The target is a histidine phosphatase family protein from Oceanispirochaeta: MKLVLIRHGKSGWDSGADDFDRSLNSQGLKDAPFMAEILKKRGIIPTRIISSPALRALTTARIMSEVLECPVIEEKKELYLASSQIILETAMTSMEEEESLFIVGHNPGISLAAQQILGHNVDMPTSCVVVIDLIDSGCEWKLVDSLILCPKDF

The starting design is a 71-residue minibinder: QLSPSEKKEMLSAFKEFMRNGDIEEVRRRHPEFFSKEFLEAFLEDMDDAEADDDDYDLRDFARYILHQREQ

Predicted starting complex, target first:
Amino acid sequence: MKLVLIRHGKSGWDSGADDFDRSLNSQGLKDAPFMAEILKKRGIIPTRIISSPALRALTTARIMSEVLECPVIEEKKELYLASSQIILETAMTSMEEEESLFIVGHNPGISLAAQQILGHNVDMPTSCVVVIDLIDSGCEWKLVDSLILCPKDF
Amino acid sequence: QLSPSEKKEMLSAFKEFMRNGDIEEVRRRHPEFFSKEFLEAFLEDMDDAEADDDDYDLRDFARYILHQREQ
Repeated sequence: MKLVLIRHGKSGWDSGADDFDRSLNSQGLKDAPFMAEILKKRGIIPTRIISSPALRALTTARIMSEVLECPVIEEKKELYLASSQIILETAMTSMEEEESLFIVGHNPGISLAAQQILGHNVDMPTSCVVVIDLIDSGCEWKLVDSLILCPKDF
Repeated sequence: QLSPSEKKEMLSAFKEFMRNGDIEEVRRRHPEFFSKEFLEAFLEDMDDAEADDDDYDLRDFARYILHQREQ
């Protein structure tokens, strides 16, 4: 199974606007489909997308859904500015064999969640994607491989 | 608006947090960055036209701290 952790695209600085409703800026709107095309070329296609409902995260998830042709987006309110523990709990309760699960969330929690799984420091700029290959060993999910893809790498 | 020195210190606190995920240790060492008044003023004064990647990271860190206080 694949667990794919995604930090939402770069967003604007809206004075007076609710943080929940901050939208992607022009860079975020360029980076998100660019990273989705990279994933498509590598054959990394979601079977499900779970997203924070914050506009910047949900817009990133919708772009991923459109480019990767996955219509299944679930909003989980708990993912809004979530701790790494909440992100990991969401992943653990949602992961299934032979699925490709995308989670779109926020730093610092999403980067710390990736770091906890990989066992080393993980820097996640906006639109960064961490692809984690796991196998079910019966008692636990075992890490097989990982790949970190960021817009700056291309 | 943070001074260059204040920005450097806050970024250091953020990086300490990212090394091990221990927010309480960072709060003990850097209590000035955890007050509601400071964080709200910091977020209010941010200028998107001049923001760099470190400014965006500090914004996310500040929003995270405020959100966790609400539980």

The site on the target has a basic region around R7, K10 and R22, a loop carrying W13, and nonpolar surface at L81, P108 and L112. The binder meets it mainly with helices 1 and 4. All structures here are models, so every effect on binding is a prediction, not a measurement. Each trial mutates the template, meaning the best binder so far.

The first trial is F17W+D57E. Binder F17, in helix 1, rests on target P108 and L112, while D57, in helix 4, forms a salt bridge with target R7. The pair is predicted to impair binding severely, and no reliable pose emerges. Both side chains grow, so crowding is plausible, but neither can be singled out.

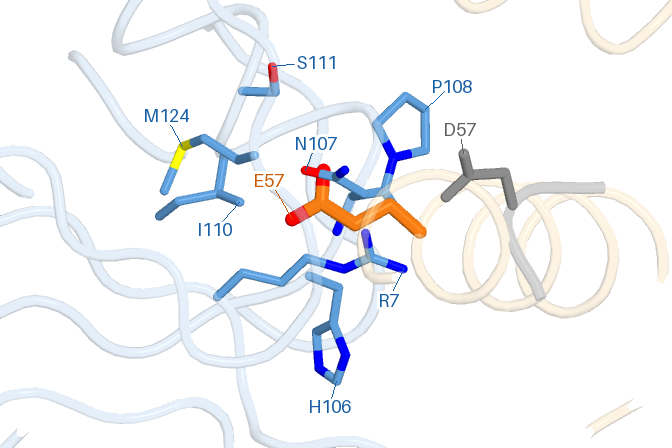
D57E laid onto the template's pose near target R7, N107 and P108, with the old side chain gray, the new one orange and target residues blue. Only one of the repeated predictions is pictured each time, with dashes for its possible hydrogen bonds; only those that persist from model to model count as bonds in the text.

F17M+R19T changes the same phenylalanine along with binder R19, whose backbone hydrogen-bonds to target Q115. The modelled interaction gets weaker. T19 keeps the backbone bond, while M17 touches target P108 but not L112. Reduced packing could be responsible, though so could the loss of the arginine side chain.

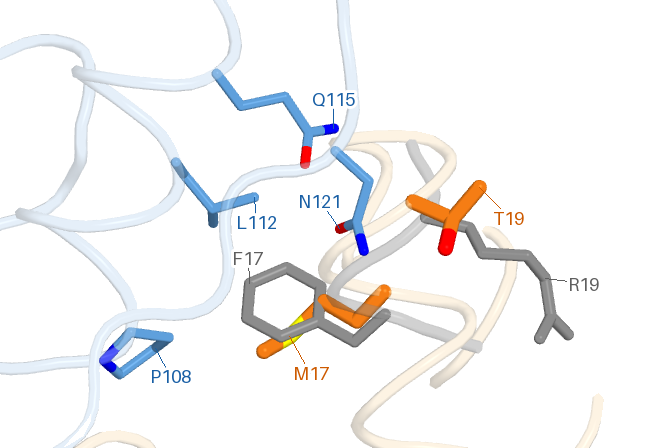
F17M+R19T with target P108, L112 and Q115.

L43A shortens a helix 3 residue that has no lasting contact with the target. Predicted binding is essentially unchanged. Alanine makes no contact either, and although a few interactions shift elsewhere, the interface seems not to need this leucine. The template stays as it is.

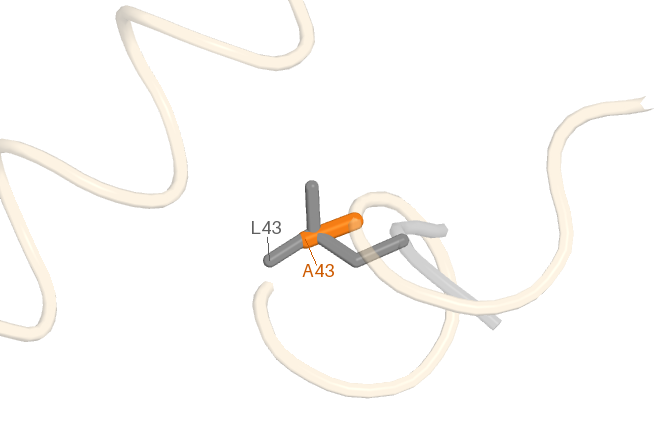
L43A, with no target residue near enough to draw.

Y56P replaces a helix 4 tyrosine lying against target K10 and W13. It is predicted to weaken binding. Proline only grazes target R7, and binder M46 and D48 lose their packing on W13. Lacking a backbone NH, proline may disturb the helix and the loop before it.

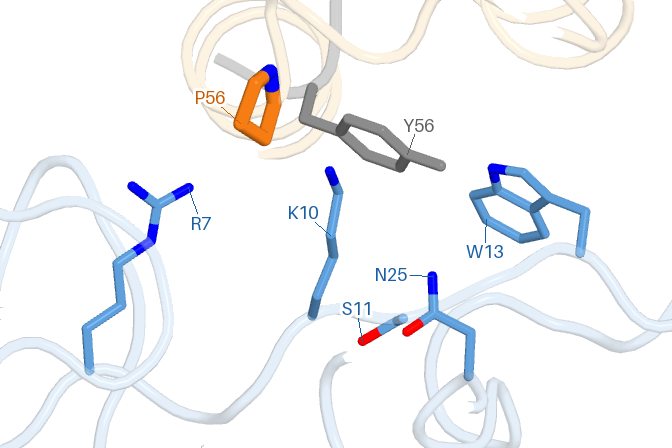
Y56P with target R7, K10 and W13.

Next comes M18S, in helix 1. The methionine packs against target P108 and L112, and its backbone bonds to Q115. The modelled interaction gets much weaker. Serine hardly reaches any of these residues, probably because it is too short and polar to cover this surface.

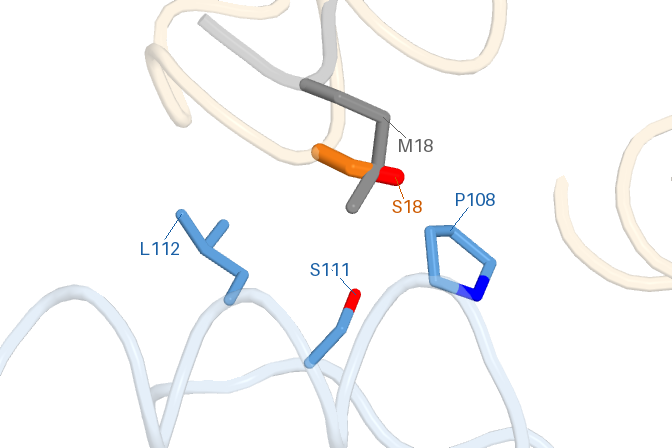
M18S with target P108, S111 and L112.

F14R alters a helix 1 residue that only brushes target P108. This mutation is predicted to improve binding. The arginine forms a salt bridge with target D123, and binder Y56 gains hydrogen bonds to target S11 and packing on T126. Trading a little-used ring for a complementary charge likely helps. F14R enters the template.

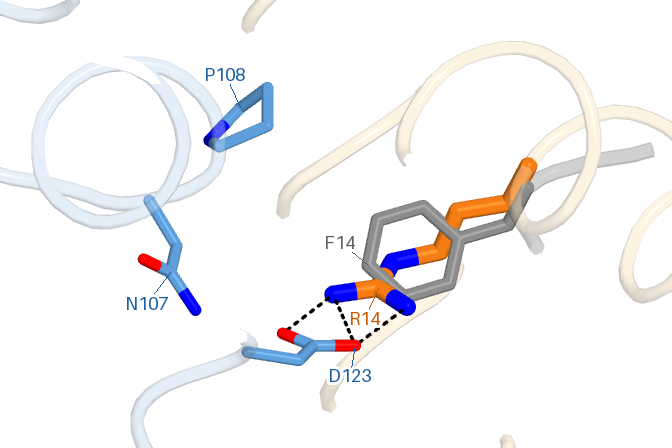
F14R with target N107, P108 and D123.

D60Q+R63I removes two charges from helix 4. In this template D60 pairs with target R7 and R22, and R63 with target D19. Binding is predicted to weaken sharply. Q60 hydrogen-bonds to R22, I63 rests on D19, and both touch W13, but their salt bridges are gone, as is binder R14's. Neutral contacts appear to be poor compensation, though the two mutations' shares are unknown.

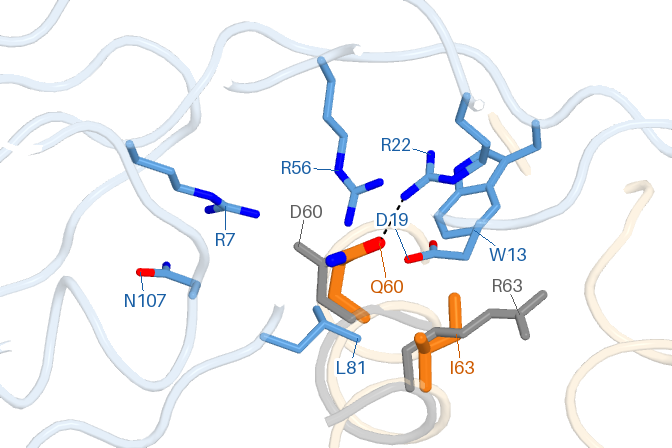
D60Q+R63I with target R7, W13, D19 and R22.

Y56E returns to the tyrosine, which now hydrogen-bonds to target S11 and packs on K10, W13 and T126. The modelled interaction holds about steady, and the mutation is not kept. Glutamate retains only the T126 contact. An acid near the basic region may offset the lost packing, and its tolerance suggests that proline's problem was the backbone.

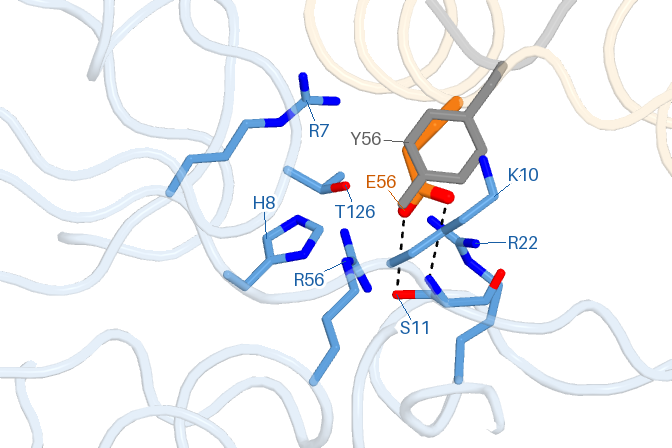
Y56E with target R7, K10, S11 and T126.

In D48H+R59I, both original residues touch target W13: D48 from the binder's loop, with a hydrogen bond to the tryptophan's backbone, and R59 from helix 4. Little change in binding is predicted. H48 makes no lasting contact, but I59 still packs on W13 and binder D47 joins it. The tryptophan seems to accept different partners. Neither mutation is carried forward.

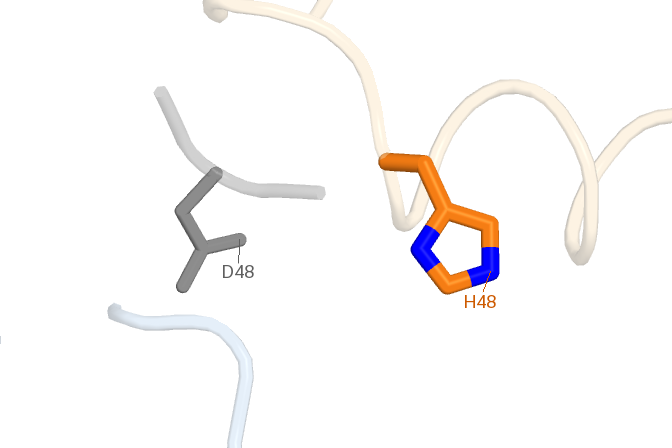
D48H, with the old binder laid onto the new pose and no target residue near enough to draw.

D48N tests that loop aspartate and its hold on target W13 alone. Predicted binding stays level, and the template is unchanged. Asparagine scarcely touches W13, while binder M46, A51 and D55 now pack against it. That rearrangement may make up for the losses, which include binder R14's salt bridge.

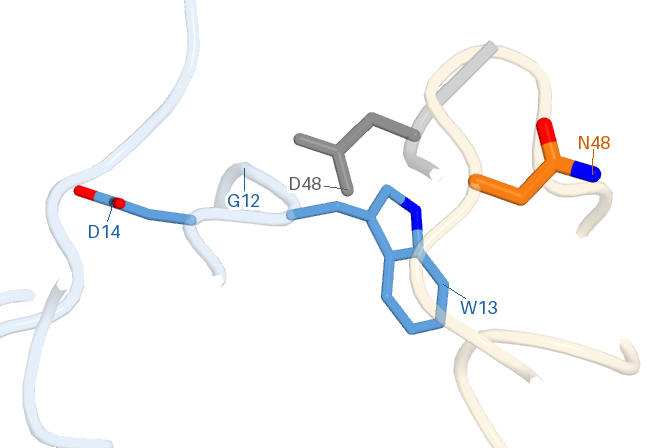
D48N with target G12, W13 and D14.

M18L puts another nonpolar residue where methionine covers target P108 and L112. It is predicted to impair binding. Leucine keeps L112 and the backbone bond to Q115 but misses P108, and binder R14 parts from target D123. Being hydrophobic is apparently not enough here, and methionine's longer, unbranched chain may fit better.

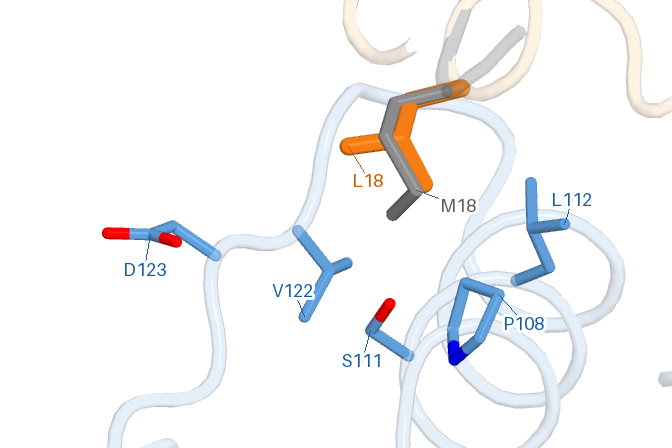
M18L with target P108, L112 and D123.

D47K+R63A changes a loop residue with no stable target contact, plus the arginine that pairs with target D19. The modelled interaction gets stronger, and both mutations join the template. K47 just skims target W13, and A63 just skims D19 and L81, so the contacts do not explain the gain. The D19 salt bridge looks dispensable, which turns suspicion in D60Q+R63I toward position 60, although isoleucine could have had its own cost.

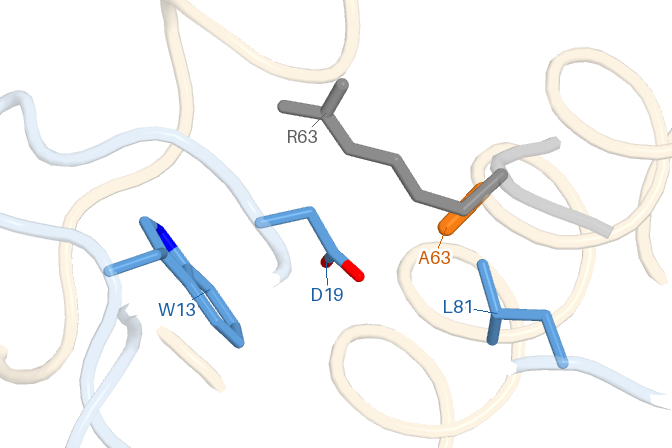
R63A with target W13, D19 and L81.

F17K places a charge where the phenylalanine sits on target P108 and L112. Predicted binding becomes far weaker, and the model finds no dependable pose. With only one mutation, the inference is cleaner: this nonpolar patch probably cannot accommodate a charged amine in place of the ring.

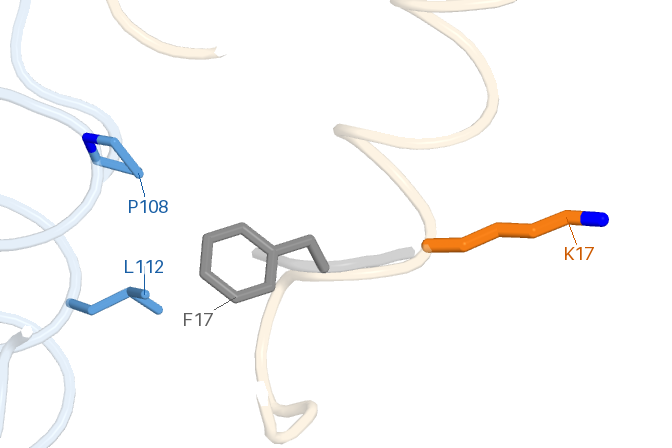
F17K laid onto the template's pose, with target P108 and L112.

M18N+A51Y combines a change to the methionine on target P108 and L112 with one to a loop alanine touching target W13. Together they are predicted to weaken binding. Y51 still packs on W13, whereas N18 retains only the backbone bond to Q115. Lost packing at 18 would fit the serine and leucine results, though the tyrosine's effect is not isolated.

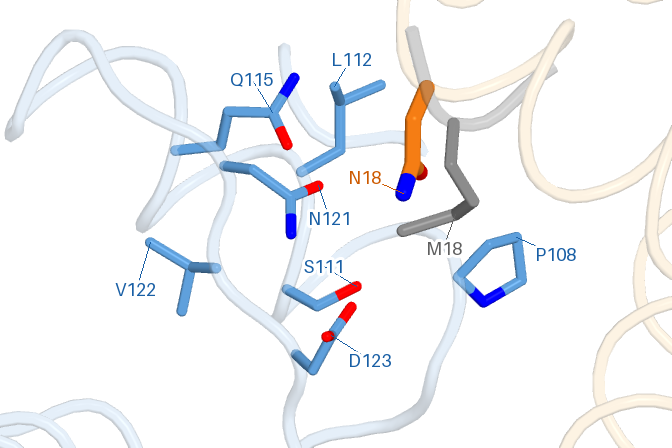
M18N with target P108, L112 and Q115.

D57N+D60I neutralizes the helix 4 aspartates that pair with target R7; D57 also lies near the like-charged target D123. The modelled interaction weakens greatly. N57 has no persistent contact, and I60 only brushes target R7, N107 and P108. Leaving R7 without these acidic partners probably outweighs any relief of repulsion from D123.

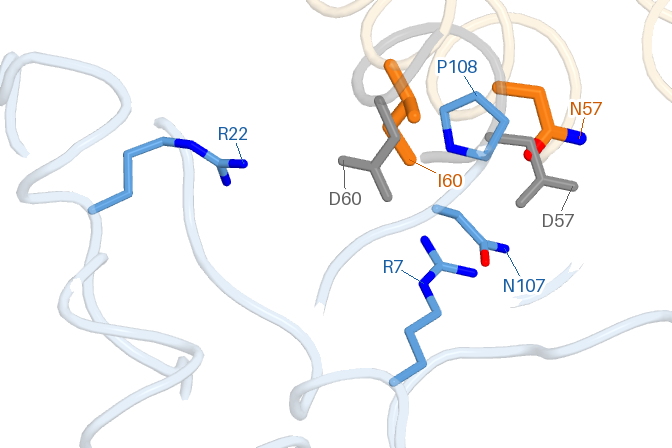
D57N+D60I with target R7, R22, N107 and P108.

D60E+R69L lengthens the acid at 60, currently paired with target R7, and replaces a helix 4 arginine that makes no regular target contact. The combination is predicted to strengthen binding. E60 forms salt bridges with target R7, R22 and R56, while L69 stays off the target. Binder M18 also gains target D123, and binder E50 engages target K10 and G12. Glutamate's extra reach is an appealing explanation, but R69L may contribute. Both go into the template.

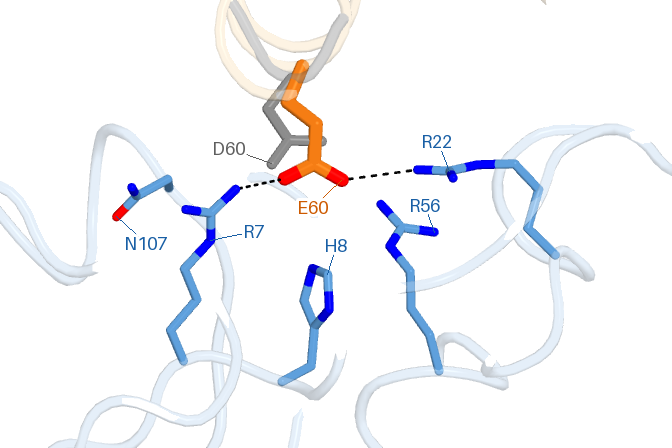
D60E with target R7, R22 and R56.

E50L+E60I swaps two glutamates for nonpolar residues. E50, in the loop, contacts target K10, G12, W13 and N25, and E60 sits among the target's arginines. A large loss of binding is predicted. L50 has no steady partner, I60 hardly touches the target, and the pose shifts, pulling binder F17 and M18 off target L112. This matches the other trials that removed the charge at 60, although losing E50's hydrogen bonds may also matter.

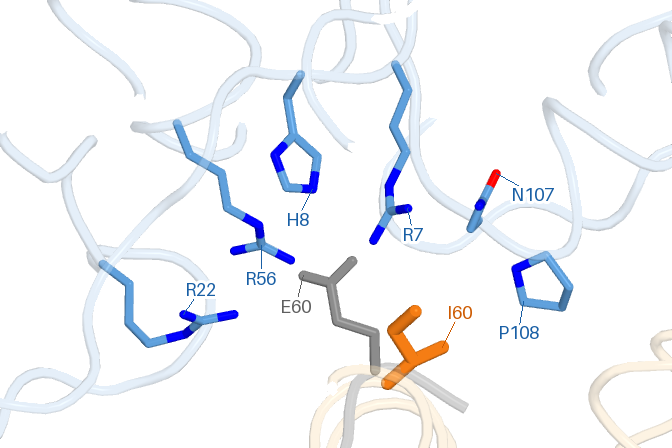
E60I with target R7, R22 and R56.

F17M+A51E revisits the ring on target P108 and L112, together with the loop alanine, which in this template has no consistent contact. The modelled interaction is about as strong as before, so neither mutation is kept. M17 holds on to L112, and E51 grazes target K10. Methionine can apparently serve at 17 in some settings, so the F17M+R19T result may reflect T19 or the earlier template.

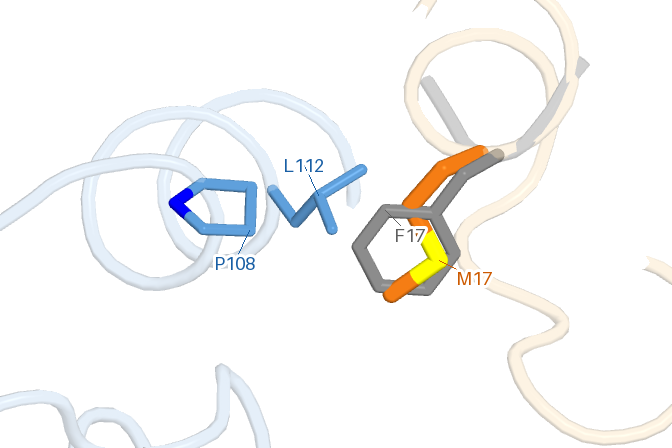
F17M with target P108 and L112.

The best design overall carries F14R+D47K+D60E+R63A+R69L. It has a confidently modelled interface and is predicted to bind far more strongly than the start: QLSPSEKKEMLSARKEFMRNGDIEEVRRRHPEFFSKEFLEAFLEDMKDAEADDDDYDLREFAAYILHQLEQ

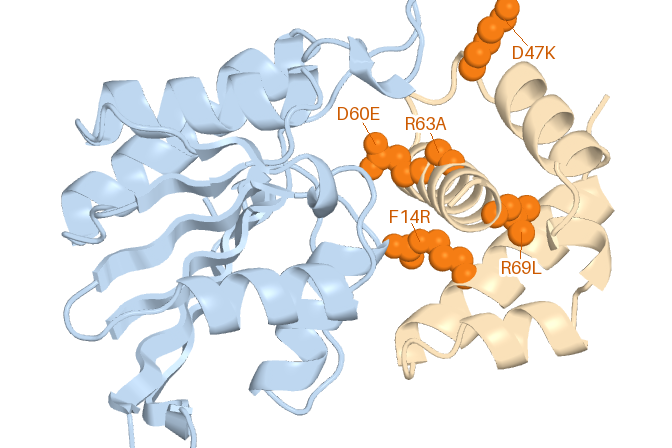
The final complex, with the target pale blue, the binder pale orange and side chains that differ from the start as orange spheres.

For this target, the predictions favor a binder that covers the nonpolar patch and supplies acids to the basic region. Against target P108 and L112, they favor methionine at binder position 18 and phenylalanine at 17, where methionine is sometimes tolerated. Arginine at 14 adds a partner for target D123. In helix 4, they favor an acid at 60, with glutamate reaching target R7, R22 and R56, alongside D57 on R7, though neither position was varied alone.

Binder D53 on target K10, and Y64, H67 and Q68 around target L81, complete that helix's contacts but were never tested. Binder E50 and Y56 hold the target's K10 to W13 loop, yet 56 also accepts glutamate, and positions 43, 48, 59 and 63 allow some change. The predictions argue against lysine at 17, short polar residues or leucine at 18, proline at 56, and combinations that remove the negative charge at 60.